# Fitting a minibinder to a molybdopterin-dependent oxidoreductase

Let's begin on the surface the binder covers: a stretch of loop running into a strand, with helices alongside. It offers exposed backbone for hydrogen bonding, hydrophobic side chains and several arginines. It belongs to our target, a molybdopterin-dependent oxidoreductase from Streptomycetaceae, possibly just one domain of it.

Target sequence: MPPAAEFRVHGEAMRTVTLRVGELARWPSHRAEVTFSCLTSGTQHHVFTGPLLRDVLTTFCPGVRTARRKERSRLLVAVTGRDCHQAVVAWAETDPEFGNAPILLAATLDGRSLESGGCQLVVPGDACGARYVSSVTGIWIGAHAFAGPTRDPRDTATGDAPPAGPAWPAHSGS

Our starting minibinder, 68 residues long: QKLNEKNLTYSEFLEILFDEYMEKNGYSEDESISLKEFISLDKFVKKQYKQYKKYGIRYLRWLLRKLR

Here is the predicted structure of the unmutated complex.
Amino acid sequence: MPPAAEFRVHGEAMRTVTLRVGELARWPSHRAEVTFSCLTSGTQHHVFTGPLLRDVLTTFCPGVRTARRKERSRLLVAVTGRDCHQAVVAWAETDPEFGNAPILLAATLDGRSLESGGCQLVVPGDACGARYVSSVTGIWIGAHAFAGPTRDPRDTATGDAPPAGPAWPAHSGS
Amino acid sequence: QKLNEKNLTYSEFLEILFDEYMEKNGYSEDESISLKEFISLDKFVKKQYKQYKKYGIRYLRWLLRKLR
Repeated sequence: MPPAAEFRVHGEAMRTVTLRVGELARWPSHRAEVTFSCLTSGTQHHVFTGPLLRDVLTTFCPGVRTARRKERSRLLVAVTGRDCHQAVVAWAETDPEFGNAPILLAATLDGRSLESGGCQLVVPGDACGARYVSSVTGIWIGAHAFAGPTRDPRDTATGDAPPAGPAWPAHSGS
Repeated sequence: QKLNEKNLTYSEFLEILFDEYMEKNGYSEDESISLKEFISLDKFVKKQYKQYKKYGIRYLRWLLRKLR
């Protein structure tokens, strides 16, 4: 029985999270019927379903949704597939205040589950298929140009504290 | 006074607490966490953010001491 496909979401100033393709069902599903050209297969017509890329990414990087437009205009999303094929999407292409394109991380293709083969980037409106990365292994989000300064955590012990307080939730796998 | 006027956004607050979690549990920079673990942490952080908004920076300082 083949293992379920996984992919990583990572980026500047965010934690790397591993997802299984089946976990994409946690976000609202959208349908895209697309047509694009492929050099080896000619015109392709397909129906994809899955969450919006922006919905998945804002879960792991919630500051993106509230960042200033000038900050969001510099964000890039790099998507990598199993065969090392890569495509870049500017965050602004997906953002409702900018391009508002319904770019998907598809979990189904023509009614077939992608849980074992890997999810697929779907870029409706592209004329060619070059950005339709299949079998996604990684999604990176970060700013164009330079890494910014590392944020300093606030770690100052002060006076008395209440006796009981919150504790970390259980560690994964516990 | 002036410290109590510091207004961390949720994203800034989340980053601080996630950094503490990762350090406490010995995660390296390139280790990943599962979706379930992320969601559990995010829920915890949201609860703490509500208290932070109510009590200010002193709550965050106290919280960080408790969590370490």

Every verdict on binding comes from a prediction of the interface, so structures and outcomes alike are computed, not measured. A script picks the edits and applies them to the best design so far, which we call the parent.

## 1. F18→L/E37→N/K66→N

In the binder's first helix, F18 rests against target R15. E37 in the second helix and K66 in the third have no consistent partner on the target.

The predicted outcome of F18→L/E37→N/K66→N is a less stable complex, so we keep the starting design. The variant cannot be placed on the target with confidence, which leaves no contacts to inspect. Losing the ring beside R15 may matter, but we cannot separate the three edits.

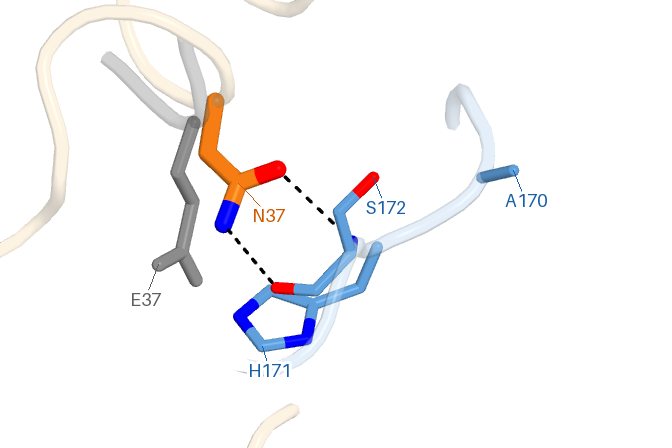
E37→N near target A170, H171 and S172, with the old side chain gray, the new one orange and the target's residues blue. The close-ups each come from a single predicted structure, whose polar contacts are dashed; the discussion ignores those that don't recur across predictions.

## 2. F38→V/L41→K

Both edits fall in the binder's second helix. F38 nestles against target V17, T59 and F60, while L41 makes no lasting contact.

Here's the takeaway: predicted binding deteriorates sharply, and the parent stays. Again we have no trustworthy pose. Valine is probably too short to cover the patch that phenylalanine reaches, and lysine in place of leucine could also disturb the binder's own packing.

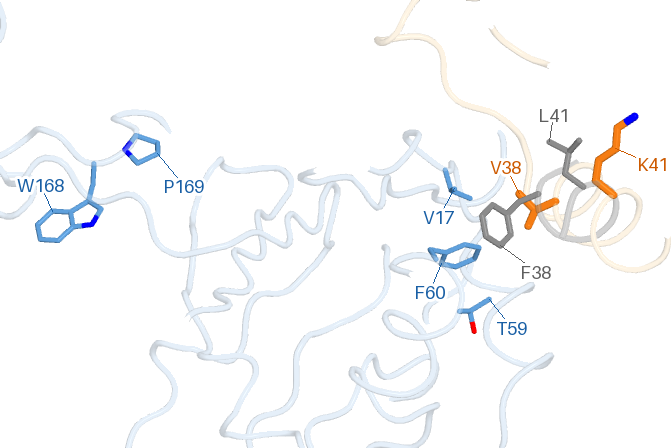
F38→V/L41→K with target V17, T59, F60, W168 and P169.

## 3. I16→V/D19→N/R65→K

D19, in the binder's first helix, forms a salt bridge with target R15. I16 in that helix and R65 in the third do not engage the target.

Introduced into the binder, these edits give a predicted affinity that is roughly conserved, and we leave them behind. N19 only grazes R15, while binder S11 gains a hydrogen bond to the backbone of target G63. Either the salt bridge is worth little in this pose, or the new bond may offset its loss.

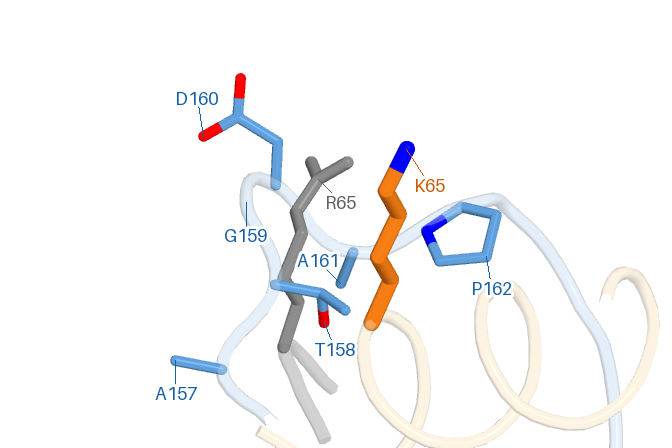
R65→K beside the target stretch from A157 to P162.

## 4. Q1→N/M22→A/I39→L

Binder M22, in the first helix, leans on target R15, and I39, in the second, on target R26. Q1, at the binder's tip, has no regular contact.

Set against the parent, this variant is predicted to outperform it, and takes its place. L39 still meets R26, A22 hardly reaches R15, and N1 stays free. The binder repositions and loses the D19 salt bridge, but its loop closes in on R15: S28 and E31 hydrogen-bond to it through their backbones, and I33 lies against it. Trimming the methionine plausibly makes room for this, though no edit is tested alone.

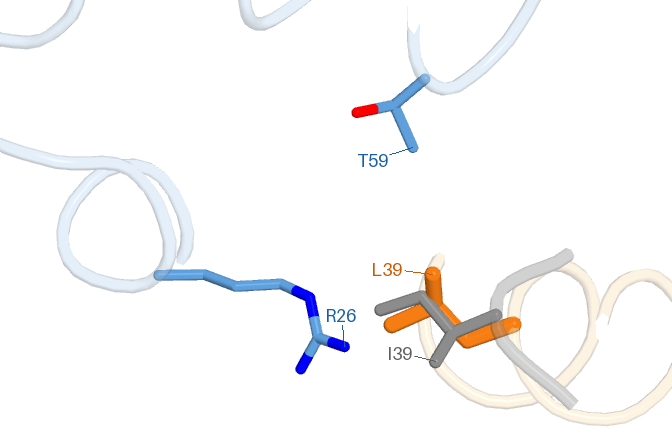
I39→L with target R26 and T59.

## 5. E29→P/E31→D/L35→F

In the binder's loop, E29 brushes target R15 and the E31 backbone bonds to it. L35, in the second helix, contacts target E23, W27 and F60.

In summary, we have a predicted improvement and a new parent. P29 and D31 do much as their predecessors did. In an adjusted pose, F35 keeps leucine's partners, adds target L19 and R26, and makes a backbone-to-backbone hydrogen bond with target T18. The larger ring probably fills this hollow better, although proline may also help by stiffening the loop.

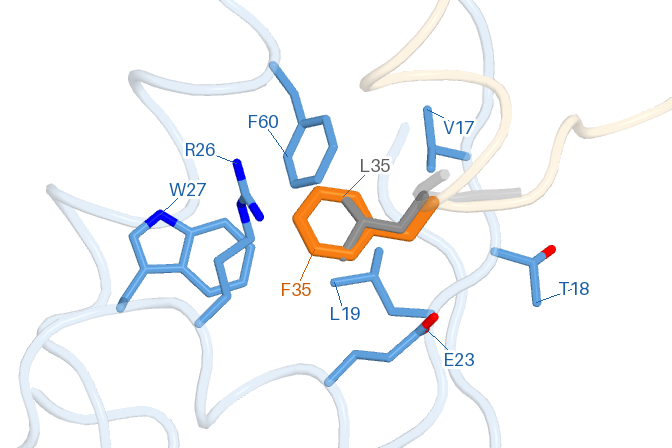
L35→F among target V17, T18, L19, E23, R26, W27 and F60.

## 6. L14→A/E15→N

Back in the binder's first helix, L14 sits against target P62 and E15 against target A13.

With L14→A/E15→N, the modelled association seems to improve, and both edits go forward. Yet A14 and N15 merely skim target M14, so the contacts don't explain the gain. The binder does move, and perhaps smaller side chains let it settle more comfortably.

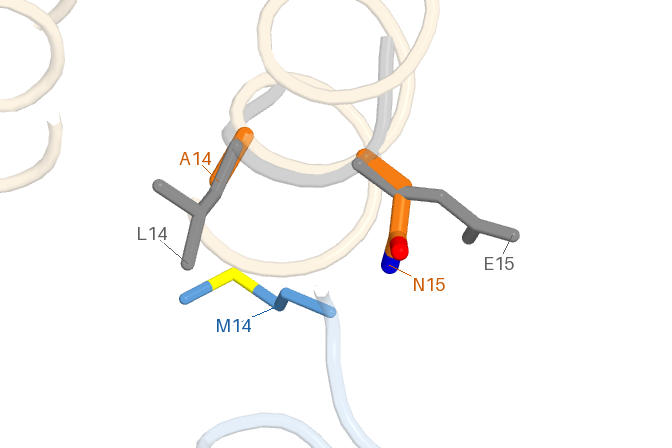
L14→A/E15→N near target M14, with the old binder laid onto the new pose.

## 7. F18→I/D19→E/S28→G

Binder F18 now touches target M14 and R15, and D19 is without a partner. In the loop, the S28 backbone hydrogen-bonds to R15.

The computed outcome is a more stable complex, and this becomes the parent. I18 stays against R15, G28 retains the backbone bond, and E19 forms a salt bridge with that same arginine. As the binder resettles, its I33 also reaches target V17. Glutamate is a methylene longer than aspartate, which may be what restores the bridge, but the gain belongs to the edits as a set.

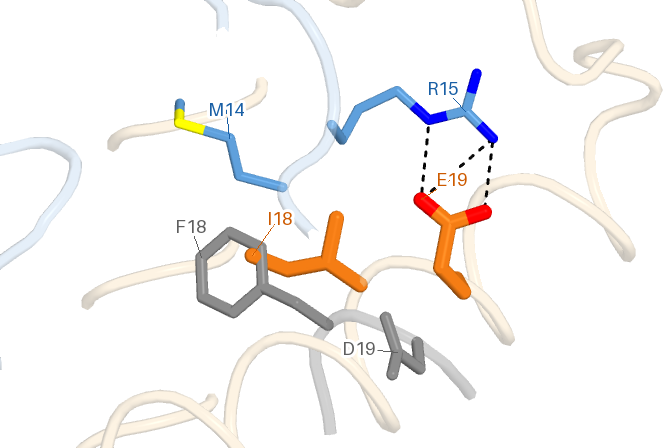
F18→I/D19→E with target M14 and R15.

## 8. N25→Q/Y27→K/S34→T

N25, in the binder's first helix, makes no regular contact. In its loop, Y27 lightly touches target R15, and S34 does the same with target V17 and T18.

The takeaway here is that predicted binding holds about steady, and we keep the parent. Q25 remains free, and K27 and T34 make the same glancing contacts. These positions appear tolerant because they contribute little to the interface.

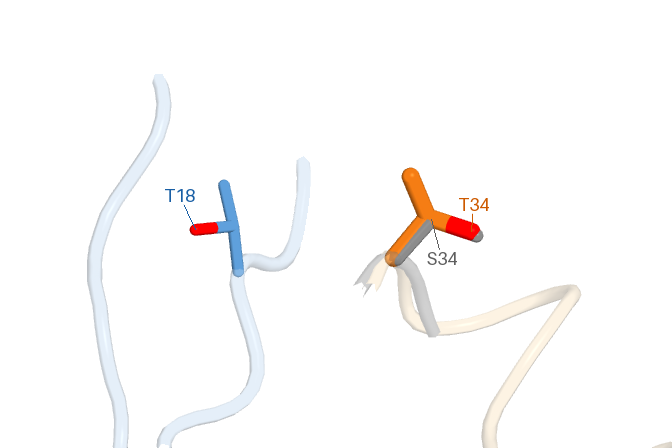
S34→T beside target T18.

## 9. E20→A/K66→A

Next, two charged binder residues become alanine, E20 in the first helix and K66 in the third. Neither holds on to the target.

Once introduced, these edits leave the expected affinity essentially conserved, and they are not carried forward. The pose moves, but neither alanine finds a partner. These charges probably matter little for recognition.

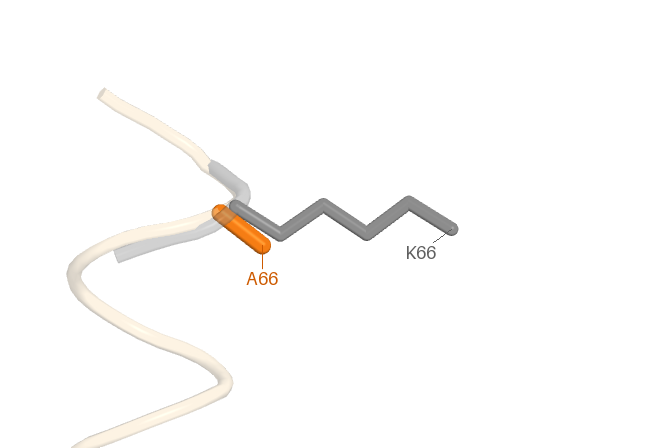
K66→A, with no target residue close enough to be drawn.

## 10. E19→M/A22→E/L39→N

Binder E19 forms the salt bridge with target R15, A22 is just within reach of that arginine, and L39 lies along target R26.

Against the parent, this set is predicted to underperform by a wide margin, so we drop it. M19 loses contact, while E22 presses against R15 and takes over the salt bridge. N39 scarcely meets R26. Binder I18 trades R15 for target M14, which F38 also picks up, while S11 loses its bond to target G63 and I33 lets go of target V17. A relocated salt bridge apparently cannot make up for the disturbed packing, including the loss of leucine on R26.

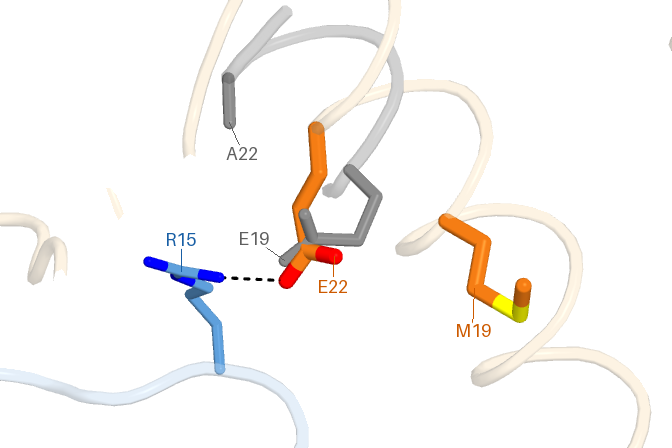
E19→M/A22→E around target R15.

## 11. F35→Q/F38→Y

Now consider the aromatic pair in the binder's second helix. F35 contacts target V17, L19, E23, R26, W27 and F60, and F38 covers V17, T59 and F60.

The summary for F35→Q/F38→Y is a large predicted setback, and the parent stands. Q35 keeps the backbone bond to target T18 but packs only against E23 and F60. Y38 loses T59, and in the altered pose binder I33 leaves V17. Both edits bring polar groups to a largely hydrophobic surface, which is the likely cost, though we cannot apportion it.

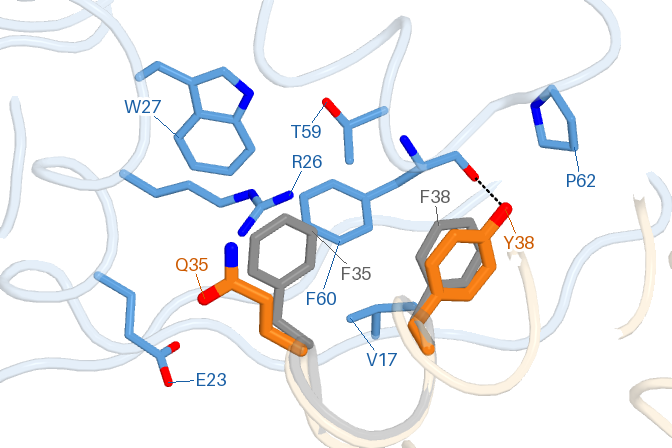
F35→Q/F38→Y with target V17, E23, R26, W27, T59, F60 and P62, the old binder laid onto the new pose.

## 12. E19→Q/D31→E

Both of these binder residues hold target R15, E19 through its charge and D31 through its backbone.

With E19→Q/D31→E, the computed association seems to deteriorate greatly, and we stay with the parent. Neutral Q19 has no steady partner, while E31 keeps the backbone bond. The binder moves, its F38 gaining target M14 and its I33 losing V17. The missing salt bridge is a natural suspect, but removing one in trial 3 cost little. Its value may depend on the pose, or the longer side chain at 31 may unsettle the loop.

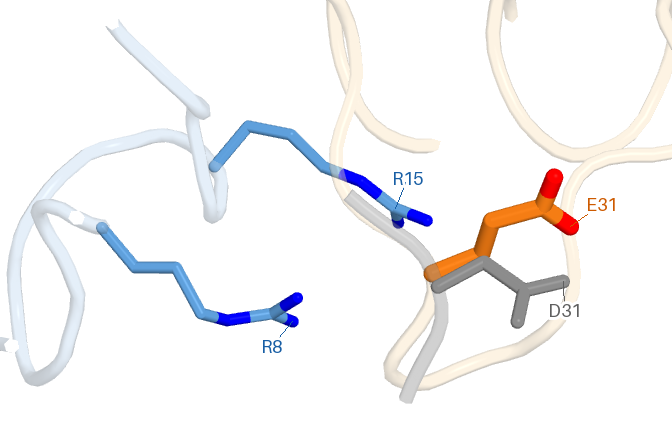
D31→E with target R8 and R15.

## 13. P29→W/D30→Q/L39→E

In the binder's loop, P29 grazes target R15 and the D30 backbone hydrogen-bonds to target R8. In the second helix, L39 rests on target R26.

The modelled outcome is a destabilized complex, so the parent remains. W29 adds no real contact despite its size, Q30 keeps the backbone bond, and E39 forms a salt bridge with R26. An exposed ion pair may be worth less than leucine lying along the arginine's hydrocarbon stem, or the loop may miss its proline.

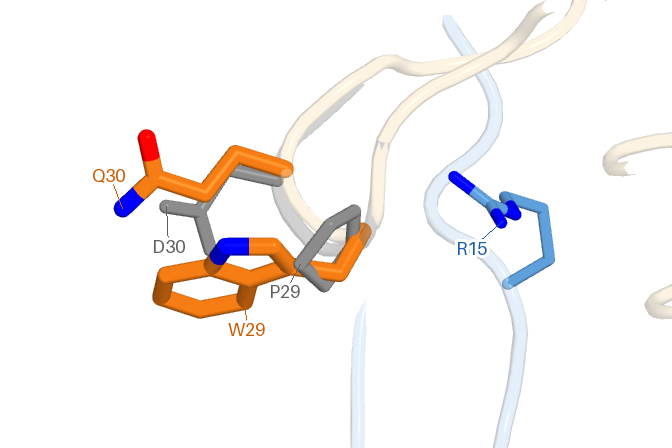
P29→W/D30→Q near target R15.

## 14. P29→A/D31→E/F38→M

Binder P29 sits at the fringe of target R15, the D31 backbone bonds to that arginine, and F38 lies over target V17, T59 and F60.

Our takeaway is that predicted binding deteriorates steeply, and these edits are discarded. The contacts hardly explain it: A29 gains a backbone hydrogen bond to R15, E31 keeps its own, and M38 meets the same partners, although binder F35 loses V17. Flexible methionine may be a poor substitute for a flat ring. Notice also that D31→E has now appeared in two large losses, though never alone.

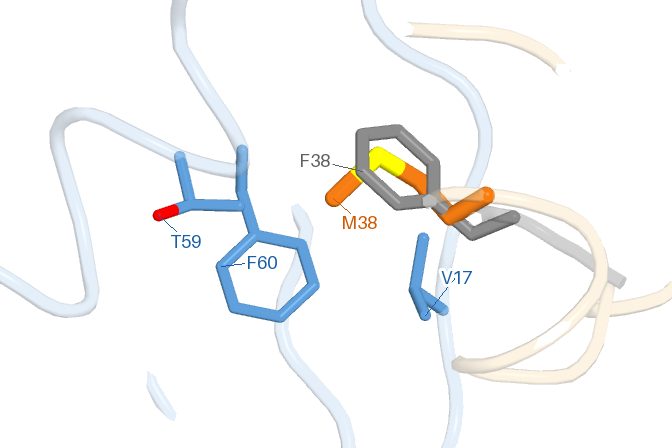
F38→M with target V17, T59 and F60.

## 15. E19→Y/S32→H/F35→I

Binder E19 pairs with target R15. S32, in the loop, fits against target T16 and V17 and hydrogen-bonds to T18, while F35 fills the hollow by target W27 and F60.

Introduced together, these edits give a predicted affinity that is severely compromised, and the parent is retained. No reliable pose emerges, so we can only reason from chemistry. Tyrosine removes a charge, histidine may crowd the target strand, and isoleucine lacks the ring's reach.

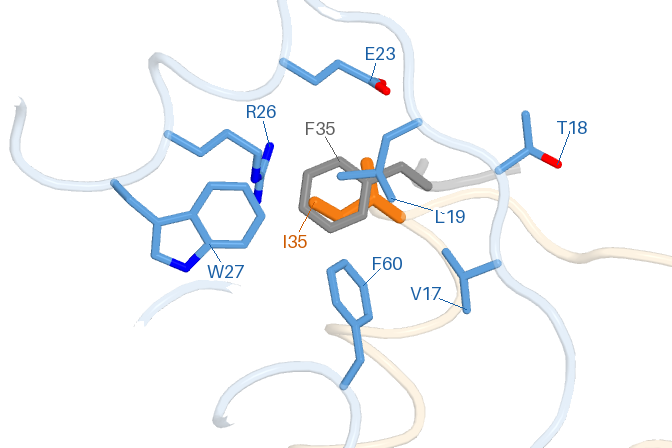
F35→I among target V17, T18, L19, E23, R26, W27 and F60.

## What this target wants from a binder

The best design comes from trial 7 and carries the edits of trials 4 through 7. Its modelled interface is confident, and it is predicted to bind far better than the start.

Final sequence: NKLNEKNLTYSEFANILIEEYAEKNGYGPDDSISFKEFLSLDKFVKKQYKQYKKYGIRYLRWLLRKLR

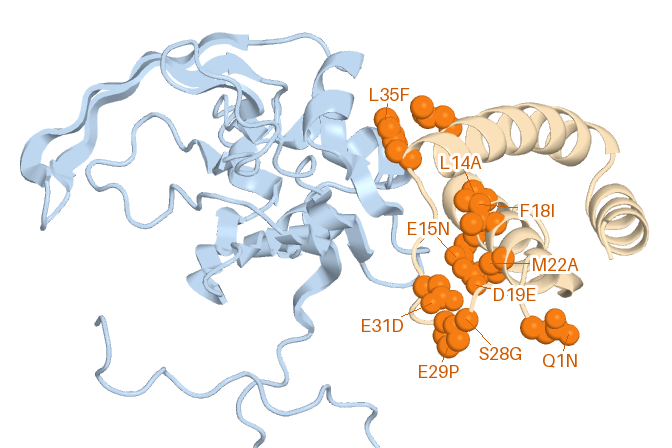
The whole final complex, with the target pale blue, the binder pale orange and the side chains that differ from the start as orange spheres.

Because every trial combines edits, the lessons for single positions are inferences. The predictions favor a hydrophobic face on the binder's second helix: phenylalanine at 35 against target L19, W27 and F60, phenylalanine at 38 over V17, T59 and F60, and an aliphatic residue such as leucine at 39 along R26.

They also favor backbone pairing with target T16 and T18 through binder I33 and F35, with a small, hydrogen-bonding serine at 32. Target R15 is best surrounded, by the binder's G28 and D31 backbones, isoleucines at 18 and 33, and glutamate at 19. At the edges, binder Y10, S11 and D30 meet target P62, G63 and R8 respectively, while binder positions 20, 25, 27 and 34 appear tolerant.

The predictions discourage smaller, more flexible or more polar side chains at binder positions 35 and 38, polar ones at 39, and bulk at 32. Once the loop has closed around target R15, they also argue against lengthening binder D31 or removing the charge of E19, and against trading good packing for a new salt bridge.